# Minibinder variants against acyl-CoA thioesterase YciA

The target is acyl-CoA thioesterase YciA from Eubacteriales.

Target sequence: MDLYVTKMSRSIMPAMTNRNSTLFGGKLLSWMDEIAGITAARYANSKVATVAIETVLFMKPICGGDFIDVEGRILSVGKTSLRVMIEVSVDKGNGRRENAAEAVFVYVALDESGKPKKVVEEI

Starting binder sequence: RLVDFAGAELRILFYFDDDGNLAAVDIEIETADGTRRFSIDREPNSSDPNAPAPVRRAYRFRGTDADGNSVAFDIFATGSIDFAYYQ

Modelled complex:
Amino acid sequence: MDLYVTKMSRSIMPAMTNRNSTLFGGKLLSWMDEIAGITAARYANSKVATVAIETVLFMKPICGGDFIDVEGRILSVGKTSLRVMIEVSVDKGNGRRENAAEAVFVYVALDESGKPKKVVEEI
Amino acid sequence: RLVDFAGAELRILFYFDDDGNLAAVDIEIETADGTRRFSIDREPNSSDPNAPAPVRRAYRFRGTDADGNSVAFDIFATGSIDFAYYQ
Repeated sequence: MDLYVTKMSRSIMPAMTNRNSTLFGGKLLSWMDEIAGITAARYANSKVATVAIETVLFMKPICGGDFIDVEGRILSVGKTSLRVMIEVSVDKGNGRRENAAEAVFVYVALDESGKPKKVVEEI
Repeated sequence: RLVDFAGAELRILFYFDDDGNLAAVDIEIETADGTRRFSIDREPNSSDPNAPAPVRRAYRFRGTDADGNSVAFDIFATGSIDFAYYQ
């Protein structure tokens, strides 16, 4: 399940952080959903809709001045659904990288009329 | 107020009505202080005047538990989401 990997990198600016210089978790969640949605849409070759955010683990704080990498890959494929694994790593700017968050997002593949469609048509 | 999520676990389940619109969510937040759960129906939203009906709208979910903890979860027509948890 690694045919469709999507990556994003961001620099964490102070405006994205709270009083403790920690990235807002809602902002991180938004970026994870964006990358997961792209991963799912590319795999299904269709529009997708989010139907669940199953497990989000916020393992370490992400601070102003950090760089992050958000990576999405297909975890599993159902009849009309896709599960996308998201991994967030943080680069502290000194070559040290840490796993900061991980999540599973669930999407349904949609046809042109917005109805669920079968995911598997890649052959 | 606004909780730092380090060490937290979050789950959100989406429930759709028969027309395919997002109608409700269940939100579960697990922290060192325990697990909080919210079952929230969508708040009424104003229509986007530039979007044809029946088009996805911004969906707003606001919930408070018995201990006064609260969540705010929004899904916008652009596909963006916004989430906050307060203790």

All structures and binding effects described here are predicted by computation, and none has been measured in a laboratory.

## 1. D to E at position 82

Changing D to E at position 82, in the binder's sixth strand, leaves predicted binding about the same as for the starting design, which remains the parent. Neither acidic side chain keeps in contact with the target. Binder D4 gains a contact with target T22, without evident benefit.

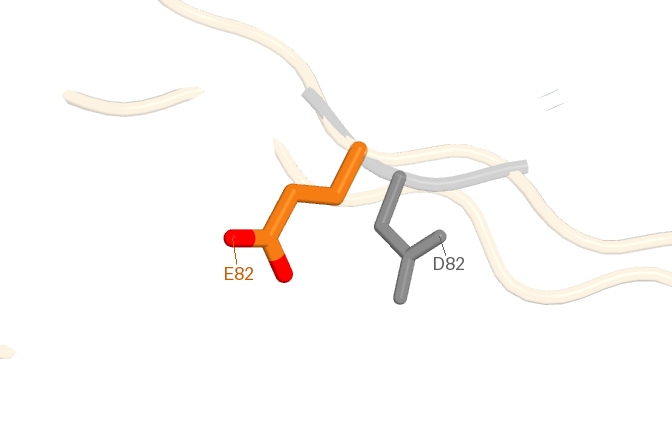
D to E at position 82, with the old side chain gray and the new one orange; target residues, blue in close-ups, are too distant to appear. These views use one predicted model apiece and draw its polar contacts as dashes; the text goes by what most predictions agree on, which may be fewer bonds.

## 2. L to V at position 10

The variant with L to V at position 10, in the first strand, scores level with the parent and is not kept. Leucine lies against target L29, V56 and F58. The shorter valine keeps only the F58 contact and the backbone hydrogen bond with V56, which suggests that a smaller hydrophobic residue suffices here.

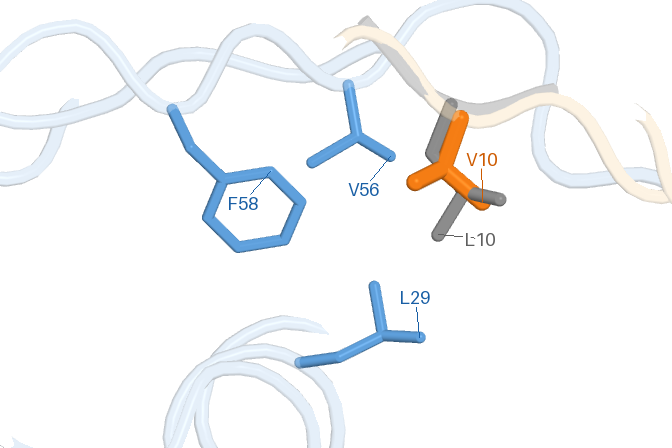
L to V at position 10, with target L29, V56 and F58.

## 3. R to L at position 11

With R to L at position 11, the binder underperforms in silico, so arginine stays. This first-strand arginine only grazes target I53, E54 and T55, and the variant cannot be placed reliably on the target. Leucine may suit the polar E54 and T55 less well, although such faint contacts do not establish the cause.

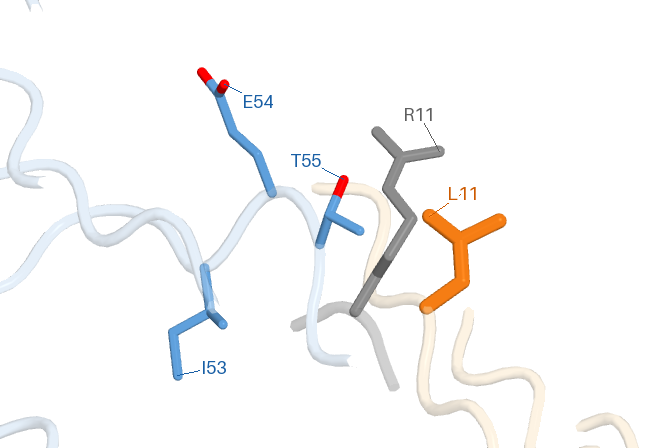
R to L at position 11, with target I53, E54 and T55.

## 4. A to N at position 8

Predicted binding is far weaker after A to N at position 8, and the mutation is dropped. In the parent, this first-strand alanine makes a backbone hydrogen bond with target F58. The variant's binding geometry is uncertain, but asparagine, which is larger and less inclined to form strands, may disturb that pairing.

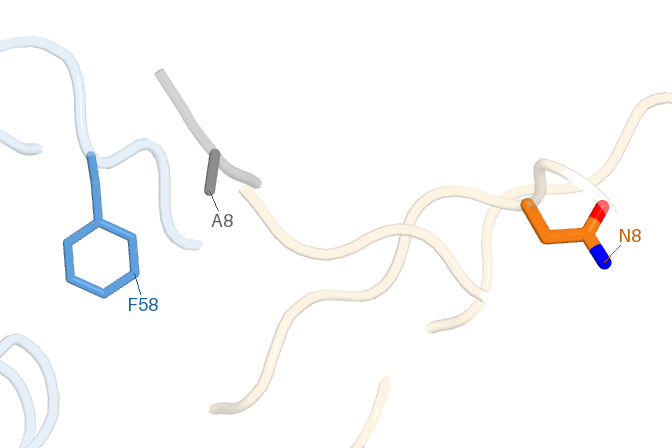
A to N at position 8, overlaid on the parent's pose beside target F58.

## 5. F to N at position 83

Mutating F to N at position 83 puts the variant far behind in the prediction, and the parent is retained. Phenylalanine reaches from the sixth strand to L29 on a target helix. No dependable pose emerges with asparagine, plausibly because a small polar amide cannot cover that hydrophobic surface as the ring does.

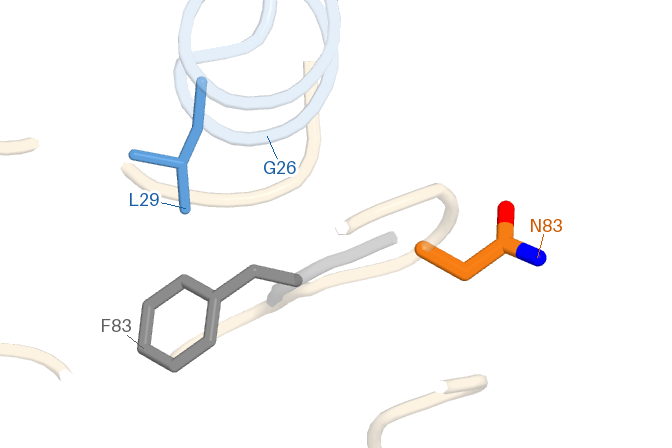
F to N at position 83, overlaid on the parent's pose beside target G26 and L29.

## 6. I to M at position 12

The mutation I to M at position 12 makes little difference in silico and is not adopted. Both residues rest against target I53 and bond to its backbone from the first strand. Nearby, binder F14 loses contact with target A52 and I53, at no apparent cost.

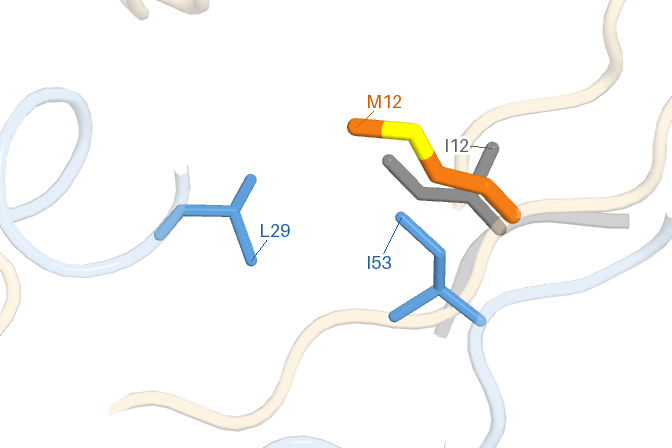
I to M at position 12, with target L29 and I53.

## 7. L to E at position 10

A variant carrying L to E at position 10 scores far below the parent and is discarded. Its placement is unresolved, but the parent's arrangement would put a carboxylate among target L29, V56 and F58. Since valine is tolerated here, the likely problem is burying a charge in a hydrophobic patch.

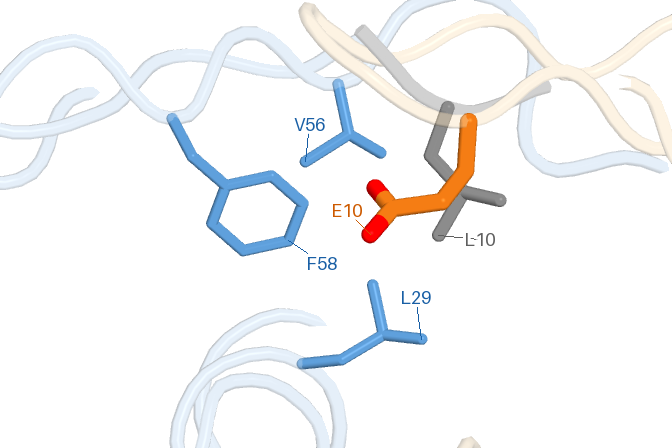
L to E at position 10, overlaid on the parent's pose beside target L29, V56 and F58.

## 8. A to V at position 6

Predicted binding is stronger after A to V at position 6, and this variant becomes the parent. Alanine, in a binder loop, touches target P61, while valine reaches both K60 and P61. Its extra methyl groups probably cover more of this target loop, where the proline ring and the lysine's hydrocarbon stem offer nonpolar surface.

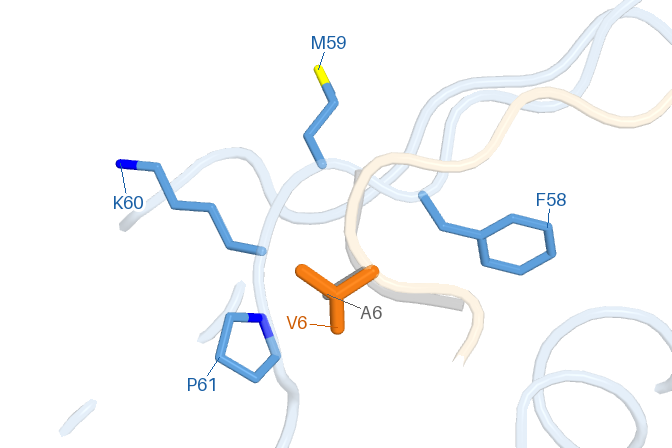
A to V at position 6, with target F58, M59, K60 and P61.

## 9. P to D at position 52

Changing P to D at position 52 leaves the prediction essentially unmoved, so proline stays. Neither residue in this binder loop engages the target steadily, which may explain why the added charge is tolerated. Elsewhere, binder F14 loses its contact with target I53.

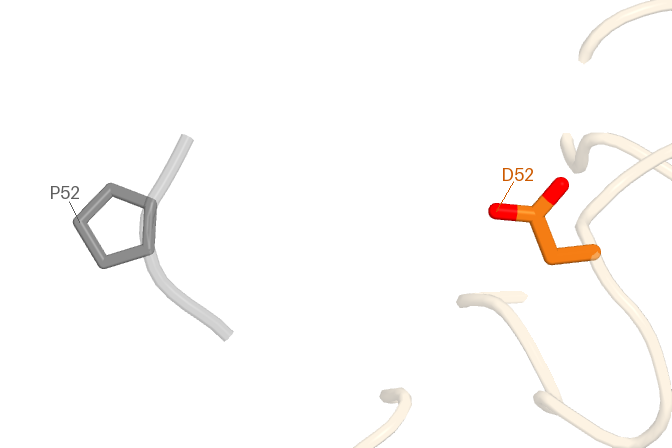
P to D at position 52, with the parent overlaid on the variant's pose and no target residue near enough to show.

## 10. F to L at position 5

With F to L at position 5, the variant comes out ahead in the prediction and is carried forward, keeping binder V6. Both side chains reach from the binder loop to target G25 and F58, so the contacts alone do not explain the gain. Leucine may fit more easily than a rigid ring between the target's helix and strand.

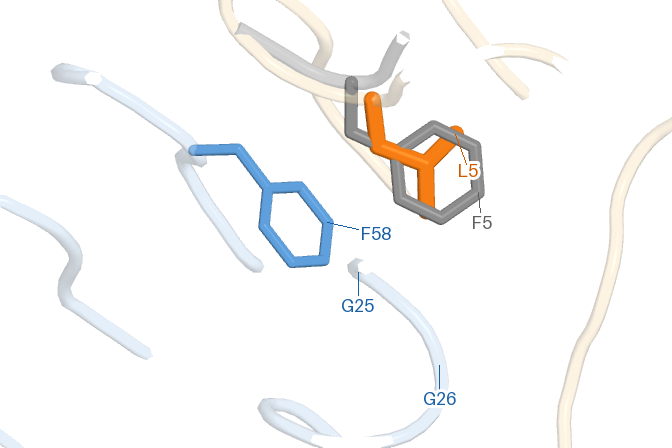
F to L at position 5, with target G25, G26 and F58.

## 11. F to Q at position 14

The variant with F to Q at position 14 scores below the parent and is set aside. In the parent, this first-strand phenylalanine spans target T50, V51 and A52. Glutamine preserves the backbone hydrogen bond with V51 but touches only that residue, suggesting that the ring's broad nonpolar coverage matters beyond the strand pairing.

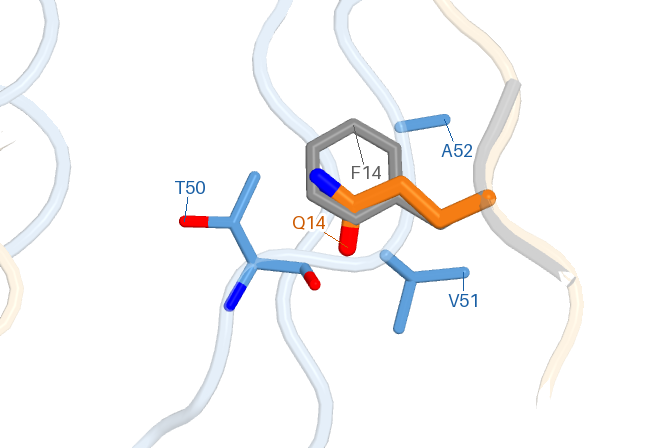
F to Q at position 14, with target T50, V51 and A52.

## 12. L to E at position 2

Predicted binding holds steady after L to E at position 2, and the parent is unchanged. Either loop residue lies against target F24. So near the binder's terminus, glutamate may be able to touch the ring with its methylene groups while leaving its charge in water.

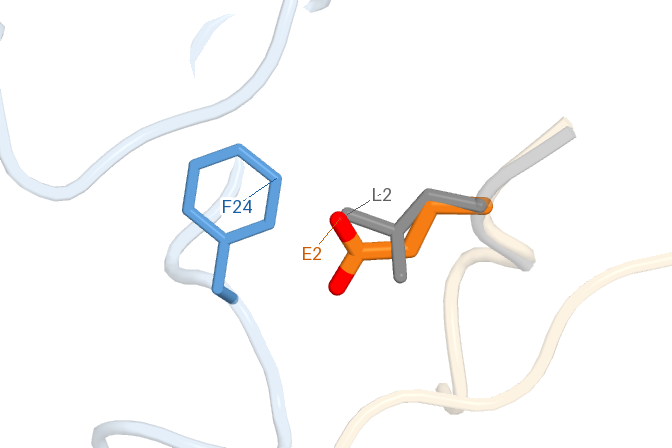
L to E at position 2, with target F24.

## 13. F to Y at position 16

A binder with F to Y at position 16 outperforms the parent in silico and replaces it. Phenylalanine, in the first strand, contacts target V51, whereas tyrosine sits against T50 and hydrogen-bonds to its backbone. The added hydroxyl plausibly anchors this end of the strand. Binder R11 also gains a hydrogen bond to target T55, which may contribute.

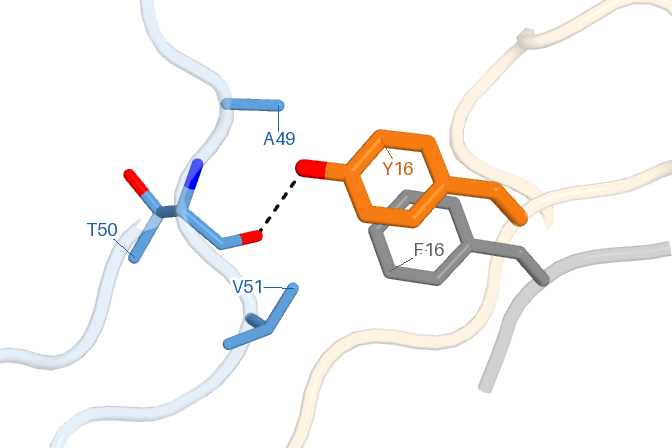
F to Y at position 16, with target A49, T50 and V51.

## 14. L to E at position 2

On the parent that now carries Y16, L to E at position 2 again scores about even and is not kept. The contact with target F24 persists. Binder R11 loses a hydrogen bond to the backbone of target E54, so that bond appears dispensable in this setting.

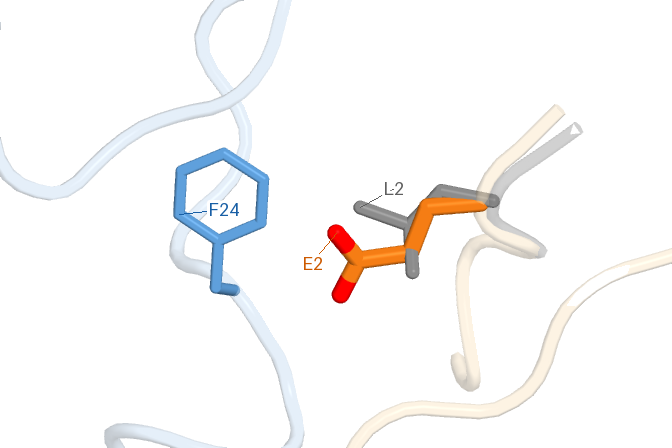
L to E at position 2, shown beside target F24.

## 15. E to T at position 30

Mutating E to T at position 30 brings no clear change in predicted binding, and glutamate stays. This position in the binder's second strand has no lasting target contact with either residue, consistent with its charge mattering little to the interface.

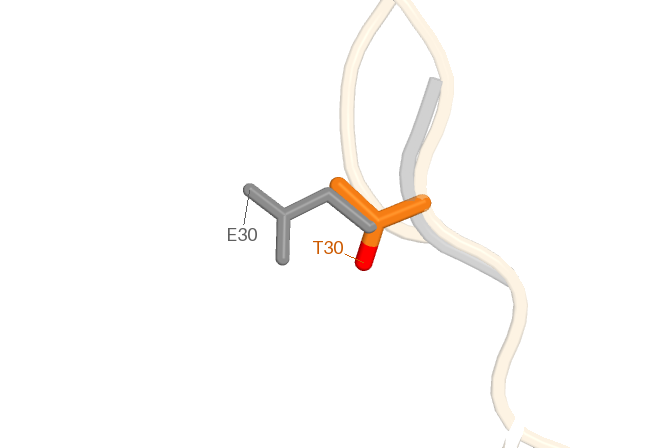
E to T at position 30, with no target residue close enough to draw.

## 16. I to V at position 75

The variant with I to V at position 75 performs like the parent in silico and is not adopted. Neither side chain makes persistent contact with the target from the fifth strand. The bond from binder R11 to the backbone of target E54 is again lost without a clear penalty.

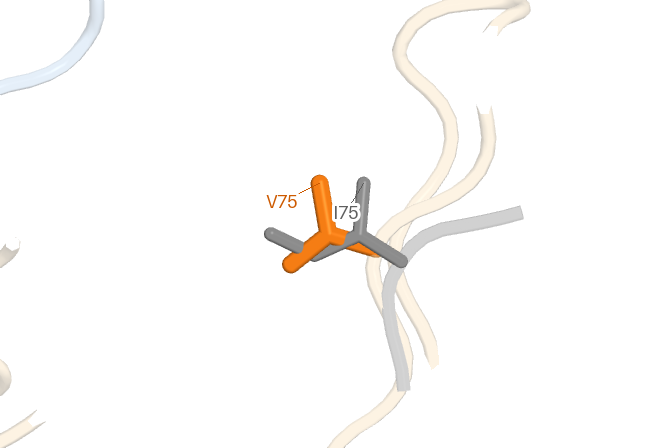
I to V at position 75, with no target residue within drawing range.

## The best design and what the predictions favor

The best design is variant 13, which combines A to V at position 6, F to L at position 5 and F to Y at position 16. It comes out far ahead of the starting design in the prediction, and its interface is modelled with confidence.

Final binder sequence: RLVDLVGAELRILFYYDDDGNLAAVDIEIETADGTRRFSIDREPNSSDPNAPAPVRRAYRFRGTDADGNSVAFDIFATGSIDFAYYQ

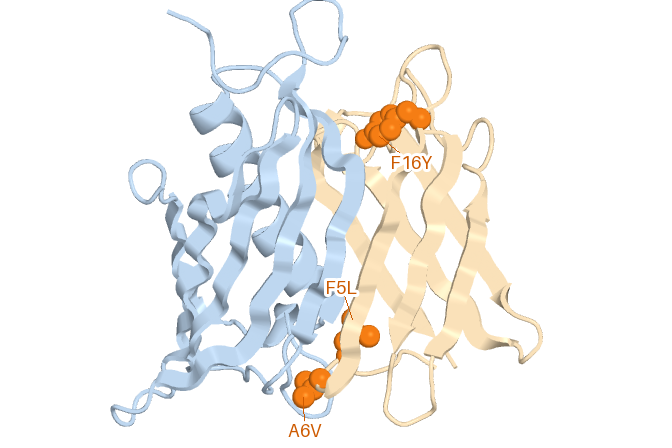
The final complex, with the target pale blue, the binder pale orange and the side chains that differ from the start as orange spheres.

The predictions favor a binder strand that pairs with the target's backbone, joining binder G7 and A8 to target F58, L10 to V56, I12 to I53 and F14 to V51. Along this strand, alanine is preferred to asparagine at position 8, while position 10 accepts leucine or valine and position 12 isoleucine or methionine. Position 14 does better with an aromatic ring than with glutamine. Polar groups appear useful where they find partners, as binder Y16 does with the backbone of target T50 and binder R11 with target T55.

Beside the strand, the favored residues are nonpolar: leucine at binder position 5 against target G25 and F58, valine at 6 against K60 and P61, and phenylalanine at 83 against L29. Binder I81 also meets the target helix, though no variant tests it. The mutations tried at binder positions 2, 30, 52, 75 and 82 make little difference. The predictions argue most strongly against glutamate at position 10 and asparagine at 8 or 83, and also disfavor leucine at 11 and glutamine at 14.